The target was a copper-binding protein from Methylocystis.

Target sequence: MKTYRRRQMTASIALAVGLAAGAVARDKERPVGEAEGVIRGVDAQEHKLMITHGPISGGIDMPAMTMAFQVAPSVDLSSLEKGQSVKFTVTRDDKGRYVVTAISRQK

Starting antibody Fv, numbered sequentially along each chain: VH: EVQLVESGGGLVQPGGSLRLSCAASGFTFSSNGMHWVRQATGKGLEWVSGINSYGDTFYPDSVKGRFTISRENAKNSLYLQMNSLRAGDTAVYYCARNRLVKRGGEIDFDVWGQGTTVTVSS VL: DIQMTQSPSTLSASVGDRVTITCRASQSISKYLAWYQQKPGKAPKLLIYKASTLYSGVPSRFSGSGSGTEFTLTISSLQPDDFATYYCKQASSLYTFGQGTKVEIK

Backbone model:
């Protein structure tokens, strides 16, 4: 089993709060990646998914591996099962966690 | 010109420690993933550590807990701290860039250094 | 762990020959496979990534194909500069290299 540890290293988010110059700085480009994978576990209590995923595209610098993802509250976990092939969207939040923001089954 | 130059190899006894360095130039170091790959004499290539542009680190089971990869973006430098060394760690150690382009995604290990030799012997 | 097996281990060929090297994964890696060339005493060089995408500056006589568990590297007309050892590498679950294929002069 390969364990992935993240460091919260994105200085651009944590230090940018004081720079809102009349416009909301909300459109700072948080990278959004896409990947394919297979569900290895669903943790509804912690709102997490274990996914064996391929490379993540779209500027998220993360190798292909099996890892646990946080899941955005808007994503319904109840329809997901171990063994399902999925396509999903992921971002990296202010605390350096990788968050699934959209997910769908693949045929 | 994009270059990676390894240093810090040498002879060490089993159980010992060694720190490898890799100096990068000619590209935006902080925007790329970096890796260590080793090759024992007459053997194939083995990936032994990676660090992404965010500082997250990755290891195979064979070195996990013994090797620590790190980077100093301000110095364009990559490091590998190797502890509890074994005879099986004897190899040439290469650093490599895993290039990330915004639209095309990952371009595998596209630039490599010349390697530095680590010998673990009684 | 994903095991990568190359065949043949050694291949003798003449300049001008069409050379095919095979790499097989122990489980599907989709198309997340790269090919590298290595000459003695030198670091590897990237040839192909994502199974079939030619890296910048690599001669067009090199091509890659395959997906899933079976992949090939083809050199359409072998040149003197192509005598080397070739490695495949999967990138579907961290990274694993094949054991290598040495292409030597007949």
């Amino acid at each position: 089993m390969k364990t992935y540890r993240r460091r919260q290293m994105t200085a651009s988010i944590a230090l940018a709060v004081g720079l809102a110059a009349g416009a909301v700085a909300r459109d700072k480009e948080r990278p959004v990646g896409e990947a394919e994978g297979v569900i290895r576990g669903v943790d509804a209590q912690e709102h997490k998914l274990m996914i064996t995923h391929g490379p993540i595209s779209g500027g998220i610098d993360m190798p292909a591996m099996t890892m646990a993802f946080q899941v955005a509250p808007s994503v319904d976990l109840s329809s997901l099962e171990k063994g399902q092939s999925v396509k999903f969207t992921v971002t990296r939040d202010d605390k350096g966690r990788y968050v699934v923001t959209a997910i769908s089954r693949q045929k | 010109e994009v270059q990676l130059v390894e240093s810090g190899g040498g002879l060490v006894q089993p159980g010992g420690s060694l720190r490898l360095s890799c100096a990068a130039s000619g590209f935006t170091f902080s925007s790329n993933g970096m890796h260590w790959v080793r090759q024992a004499t007459g053997k194939g290539l083995e990936w032994v550590s990676g660090i992404n542009s965010y500082g997250d680190t990755f290891y195979p089971d064979s070195v996990k807990g013994r090797f620590t990869i790190s980077r100093e973006n301000a110095k364009n430098s990559l490091y590998l701290q190797m502890n509890s060394l074994r005879a099986g760690d004897t190899a040439v150690y290469y650093c490599a860039r895993n290039r990330l382009v915004k639209r095309g995604g990952e371009i595998d290990f596209d630039v490599w250094g010349q390697g530095t030799t680590v010998t673990v012997s009684s | 762990d994903i095991q990568m097996t190359q065949s043949p281990s050694t291949l003798s060929a003449s300049v001008g020959d069409r050379v095919t090297i095979t790499c097989r994964a122990s489980q599907s890696i989709s198309k997340y496979l790269a090919w590298y060339q290595q000459k003695p005493g030198k670091a590897p060089k990237l040839l192909i990534y994502k199974a079939s995408t030619l890296y910048s500056g690599v001669p067009s006589r090199f091509s890659g194909s395959g997906s899933g568990t079976e992949f090939t590297l083809t050199i359409s007309s072998l040149q003197p500069d192509d005598f080397a050892t070739y490695y495949c590498k999967q990138a579907s679950s961290l990274y694993t290299f094949g054991q290598g294929t040495k292409v030597e002069i007949k």

Every structure and outcome you will meet here was computed rather than measured.

## Mutant 1

We began with heavy-chain Y54F + L100P + G104P, the first in CDR-H2 and the others in CDR-H3. The starting antibody could not be placed reliably on the target, so the old contacts were unknown.

Once these edits were introduced, it became a far tighter predicted binder, and our baseline. Phe54 settled against target Pro31, Ile60 and Arg92, a patch that plausibly suited a nonpolar ring. Pro104 only grazed the target, and Pro100 made no lasting contact. The prolines may have stiffened their loop, but no single edit could take the credit.

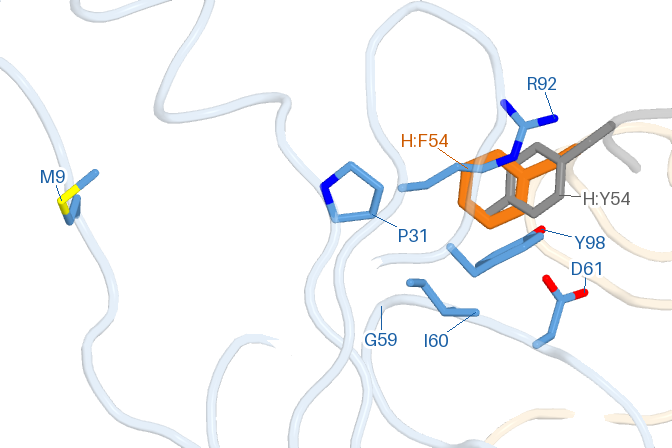
Heavy-chain Y54F near target Pro31, Ile60 and Arg92, with the old side chain gray, the new one orange and target residues blue. The close-ups each come from a single predicted structure, whose polar contacts are dashed; some don't hold up in repeat predictions, and the text doesn't count them.

## Mutant 2

Next came heavy-chain F54Y + P104E with light-chain Y32L. You have met Phe54 and Pro104; Tyr32, in CDR-L1, lay against target Gly54 and Pro55.

When these entered the baseline, predicted binding declined. Tyr54 hydrogen-bonded to the target's Gly59 backbone but left Ile60, and Leu32 kept only Pro55. Heavy-chain Gly105 lost its backbone bond to target Ser57, and heavy-chain Glu106 came close to target Asp61. Thinner packing and charge repulsion may both have hurt.

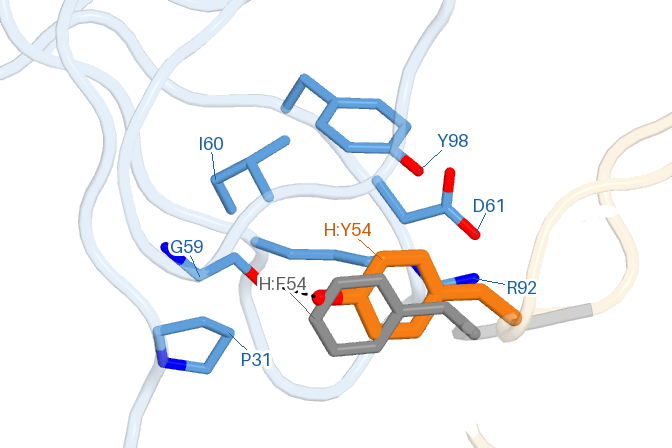
Heavy-chain F54Y beside target Pro31, Gly59, Ile60 and Arg92.

## Mutant 3

Now consider heavy-chain V101S with light-chain S92G. Val101, in CDR-H3, brushed target Ser57 and Gly58; Ser92, in CDR-L3, brushed target His53, Ala64 and Met65.

All told, this mutant was predicted to bind more strongly, and it became the baseline. Ser101 formed a backbone-to-backbone hydrogen bond with target Gly58, while Gly92 merely skimmed Ala64. Shedding the branched valine perhaps let the backbones meet, though the light-chain edit may have contributed.

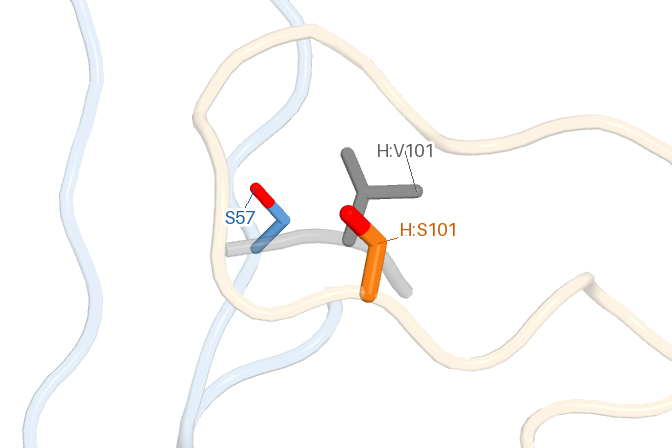
Heavy-chain V101S beside target Ser57.

## Mutant 4

In heavy-chain T57I + N98H, the old CDR-H2 threonine had no consistent partner, and the CDR-H3 asparagine only just reached target Asp61.

Once the pair was introduced, the antibody became a weaker predicted binder. The new side chains added no contacts, and the pose moved. Heavy-chain Asn52 and Ser53 lost hydrogen bonds to target Tyr98 and Asp61 respectively, and heavy-chain Asp56 lost its salt bridge to target Arg92. That loosening of CDR-H2 probably explained the decline.

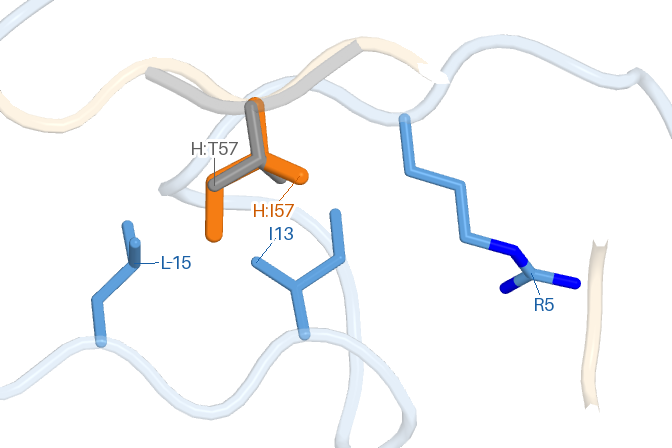
Heavy-chain T57I with target Arg5, Ile13 and Leu15, the old binder laid onto the new pose.

## Mutant 5

Heavy-chain F54Y + D56S changed both the ring on the target's Pro31 patch and the aspartate that bonded to target Arg92 and Tyr98.

With these in the baseline, modelled binding fell. Yet Tyr54 gained hydrogen bonds to target Pro31, Thr91 and Arg92, Ser56 still bonded to Tyr98, and the shifted pose added bonds elsewhere. Gone were the salt bridge and the backbone bonds from heavy-chain Ser53 to target Asp61 and light-chain Leu94 to target Ala64. Those losses apparently outweighed the gains.

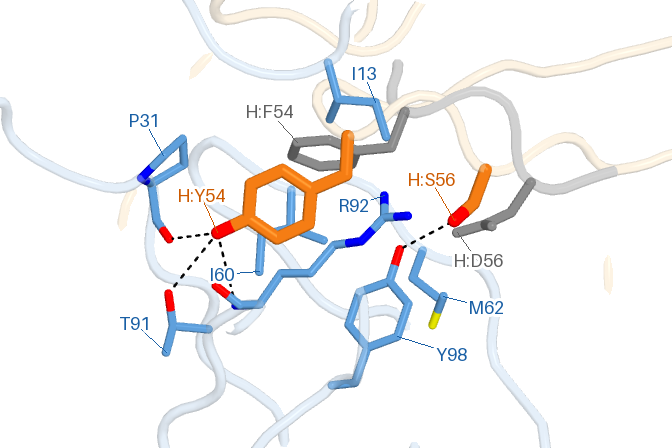
Heavy-chain F54Y + D56S among target Pro31, Thr91, Arg92 and Tyr98.

## Mutant 6

What about heavy-chain D56N + P104E? Asp56 paired with target Arg92 and Tyr98, and Pro104 by now rested on target Glu34.

Overall, this mutant was predicted to bind far more weakly. No dependable pose emerged, so I could only infer the cause: asparagine removed the charge facing Arg92, while glutamate freed the loop and may have repelled Glu34.

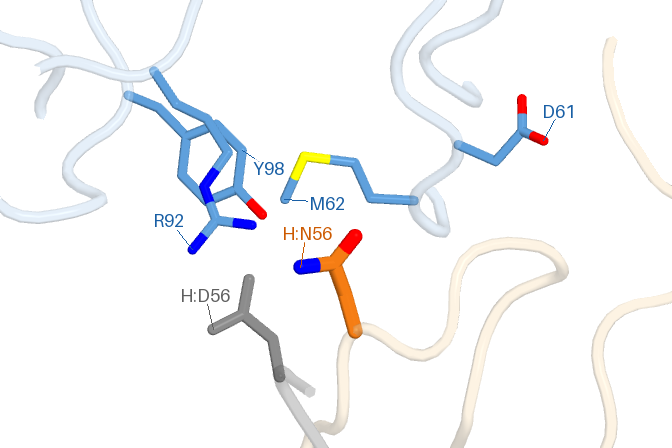
Heavy-chain D56N with target Arg92 and Tyr98.

## Mutant 7

Heavy-chain S53T + F54K altered neighbours in CDR-H2. Ser53 hydrogen-bonded to target Asp61, and Phe54 covered target Pro31, Ile60 and Arg92.

Once both were in place, the antibody became a far weaker predicted binder, with no trustworthy placement. Lysine would have brought positive charge toward Arg92, and threonine's extra methyl might have crowded Asp61.

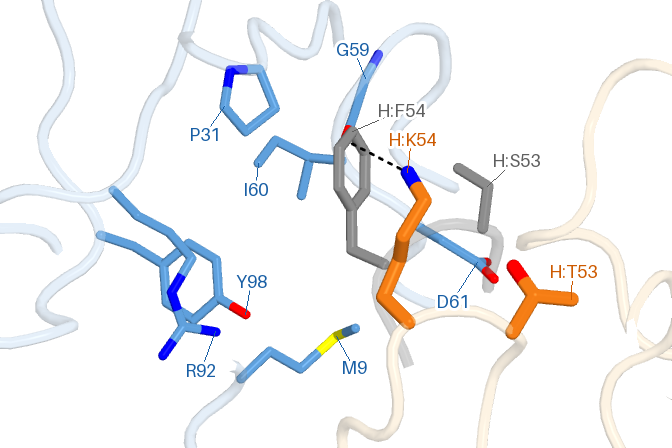
Heavy-chain S53T + F54K with target Ile60, Asp61 and Arg92.

## Mutant 8

Then came heavy-chain G33Y + P104S with light-chain Y95L. In CDR-H1, the Gly33 backbone bonded to target Asp61. Pro104 leaned on target Glu34, and Tyr95, in CDR-L3, on target Pro63.

When these joined the baseline, computed binding declined. Tyr33 packed against target Asp61 and Met62, but the pose shifted, and the backbone bonds to Asp61 from heavy-chain positions 33 and 53 disappeared. Ser104 left Glu34, and Leu95 scarcely reached Pro63. The added ring seemingly could not repay those losses.

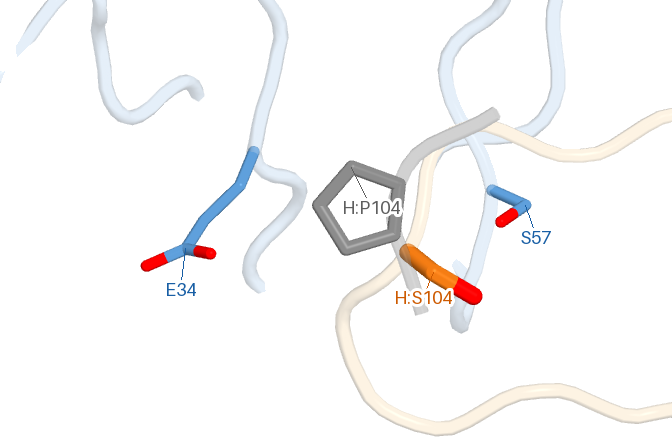
Heavy-chain P104S with target Glu34 and Ser57.

## Mutant 9

Light-chain I29D + Y32L took us to CDR-L1, where Ile29 had no regular target contact and Tyr32 covered target Gly54 and Pro55.

All told, predicted binding was far weaker. Leu32 held only Pro55, Asp29 found no partner, and in the altered pose heavy-chain Asn52 and Ser53 lost hydrogen bonds to target Asp61. An isoleucine here usually anchors the loop from within, so a charge may have unsettled it.

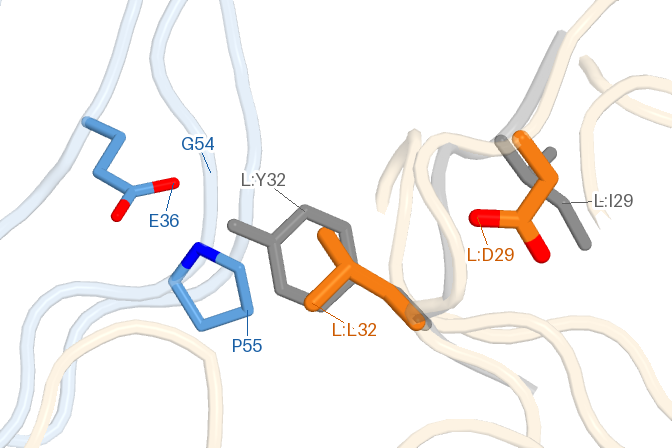
Light-chain I29D + Y32L near target Gly54 and Pro55.

## Mutant 10

Heavy-chain F54Y + P104G restored two starting residues, replacing the ring on the target's Pro31 patch and the proline on target Glu34.

Once they were restored, the antibody became a much weaker predicted binder. Tyr54 kept target Ile60 and Arg92 but lost Pro31. Gly104 only brushed target Ser57 and Gly58, and heavy-chain Arg103 lost its backbone bond to Ser57. This suggested that Phe54, Pro104 or both had mattered in the first mutant.

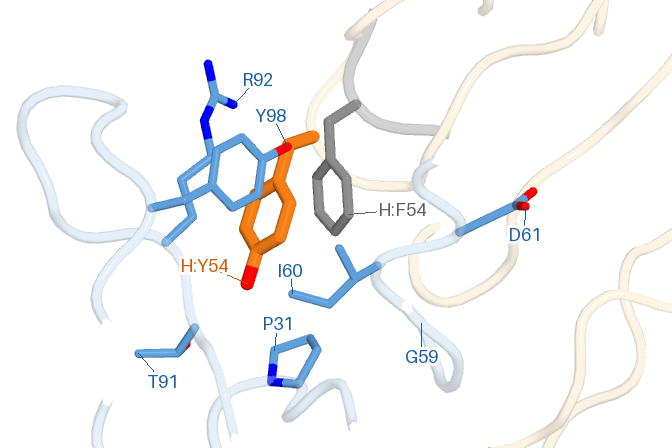
Heavy-chain F54Y with target Pro31, Ile60 and Arg92.

## Mutant 11

Heavy-chain N98H + D108G lay within CDR-H3. Asn98 lightly touched target Asp61, and Asp108 had no persistent target contact.

When these entered the baseline, predicted binding improved, and both were carried forward. His98 now hydrogen-bonded to Asp61, while Gly108 stayed out of steady contact. The pose moved, at some cost to the contacts of heavy-chain Asn52 and Ser53. Recall that the same histidine made no such bond alongside T57I. Its companion therefore mattered, and glycine perhaps gave the loop freedom to position it.

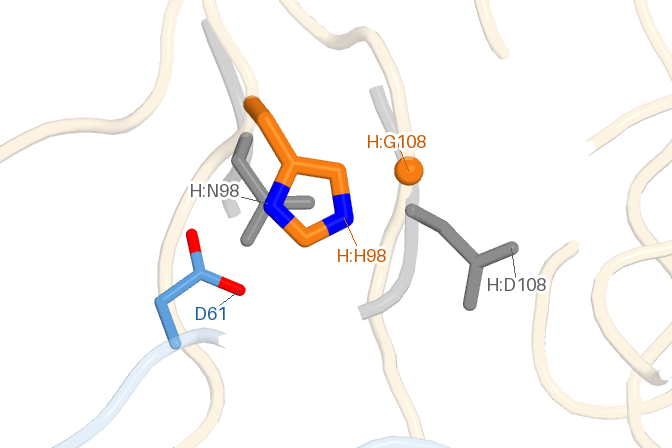
Heavy-chain N98H + D108G with target Asp61.

## Mutant 12

Here we had heavy-chain G105S with light-chain L94F. Gly105, in CDR-H3, skimmed target Pro55 and Ser57. Leu94, in CDR-L3, sat on target Pro63 and shared a backbone bond with Ala64.

On balance, this mutant was predicted to bind more weakly. Phe94 kept those contacts and added target Met65, Ser105 still grazed Pro55, and the shifted pose gained heavy-chain contacts. The contacts did not explain this result.

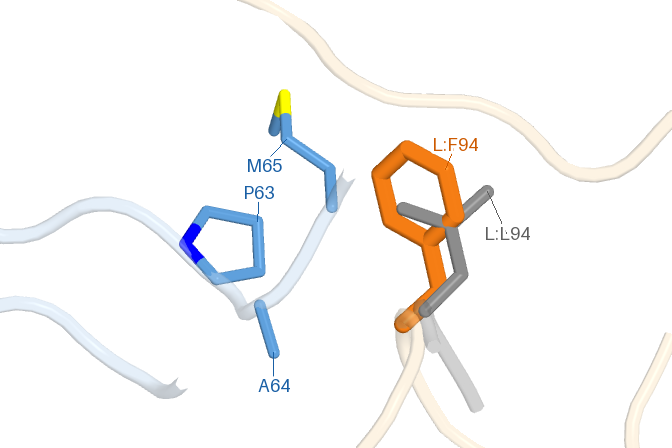
Light-chain L94F beside target Pro63, Ala64 and Met65.

## Mutant 13

Light-chain Y32L + Y95N replaced the tyrosines lying on target Gly54 and Pro55, and on Pro63.

With both edits made, the antibody became a far weaker predicted binder and could not be positioned with confidence. Aromatic rings stack well on prolines, so the light chain had probably lost its main footholds.

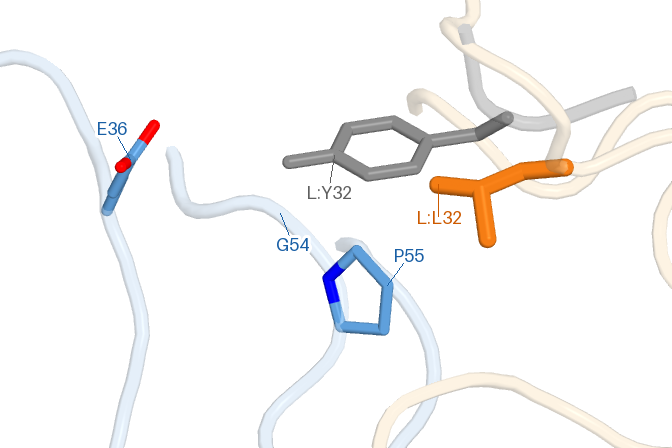
Light-chain Y32L with target Glu36, Gly54 and Pro55.

## Mutant 14

Take heavy-chain F54Y + S101E with light-chain Y95K. The old residues met the target's Pro31 patch, Gly58 backbone and Pro63, respectively.

When these went into the baseline, predicted binding dropped steeply, leaving no reliable pose to inspect. Lysine was probably a poor partner for proline, and glutamate may have disturbed the backbone pairing, but neither could be separated from the added hydroxyl of Tyr54.

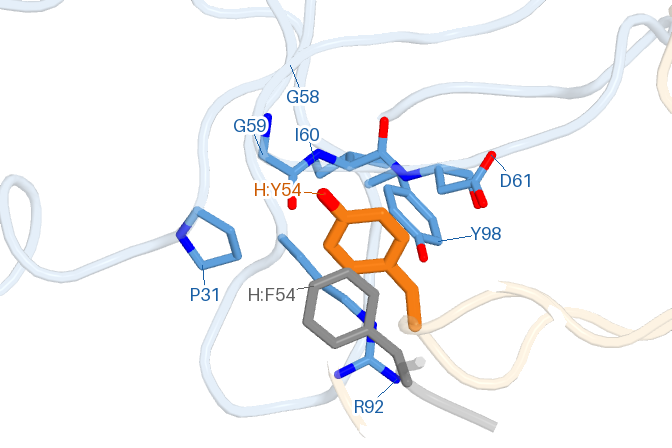
Heavy-chain F54Y near target Pro31, Ile60 and Arg92, the mutant laid onto the earlier design's pose.

## Mutant 15

Heavy-chain N52H + H98F changed residues that hydrogen-bonded to target Asp61, with Asn52 reaching its backbone.

All told, this mutant was predicted to bind far more weakly. Both new rings packed against Asp61 without bonding to it. In the shifted pose His52 bonded to target Tyr98 and heavy-chain Pro104 gained packing, but covering an aspartate while removing its polar partners likely cost more.

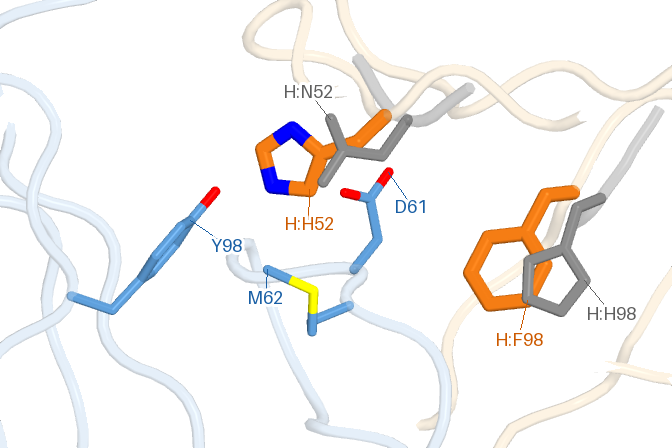
Heavy-chain N52H + H98F with target Asp61, Met62 and Tyr98.

## What the predictions favored

The best design was mutant 11, predicted to bind far better than the start. It carried heavy-chain Y54F + N98H + L100P + V101S + G104P + D108G and light-chain S92G.

Final sequence: VH: EVQLVESGGGLVQPGGSLRLSCAASGFTFSSNGMHWVRQATGKGLEWVSGINSFGDTFYPDSVKGRFTISRENAKNSLYLQMNSLRAGDTAVYYCARHRPSKRPGEIGFDVWGQGTTVTVSS VL: DIQMTQSPSTLSASVGDRVTITCRASQSISKYLAWYQQKPGKAPKLLIYKASTLYSGVPSRFSGSGSGTEFTLTISSLQPDDFATYYCKQAGSLYTFGQGTKVEIK

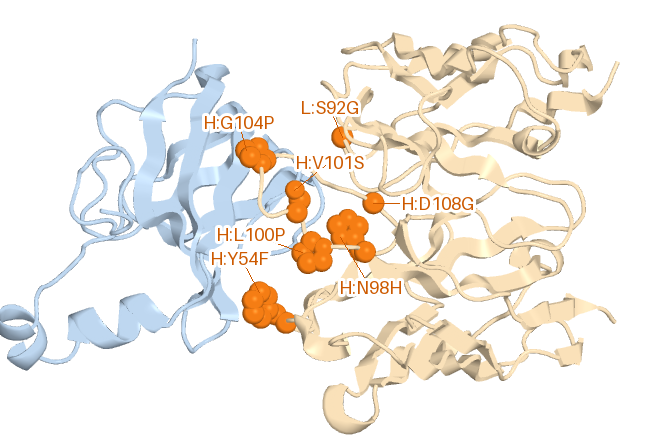
The whole final complex, with the target pale blue, the binder pale orange and side chains that differ from the start as orange spheres.

So what did this target want? Edits always came in groups, so the answer remained an inference. The predictions favored hydrogen-bonding partners for target Asp61, here heavy-chain Asn52 and His98. They favored a CDR-H3 that kept Pro104 and offered the backbones of Ser101 and Arg103 to target Gly58 and Ser57. Aspartate was preferred at heavy-chain position 56, where it finally engaged target Tyr98.

Around that polar centre, they favored rings: heavy-chain Phe54 on target Pro31, Ile60 and Arg92; heavy-chain Phe58 on target Met62, Pro63 and Met65; and light-chain Tyr32 and Tyr95 on target Pro55 and Pro63. Heavy-chain Glu106 and light-chain Leu94 added packing on those last two prolines, with Leu94 also pairing with the target's Ala64 backbone.

The changes to avoid, by these predictions, were tyrosine or lysine at heavy-chain position 54, nonaromatic replacements for those light-chain tyrosines, and bulk that covered target Asp61 at the expense of its hydrogen bonds.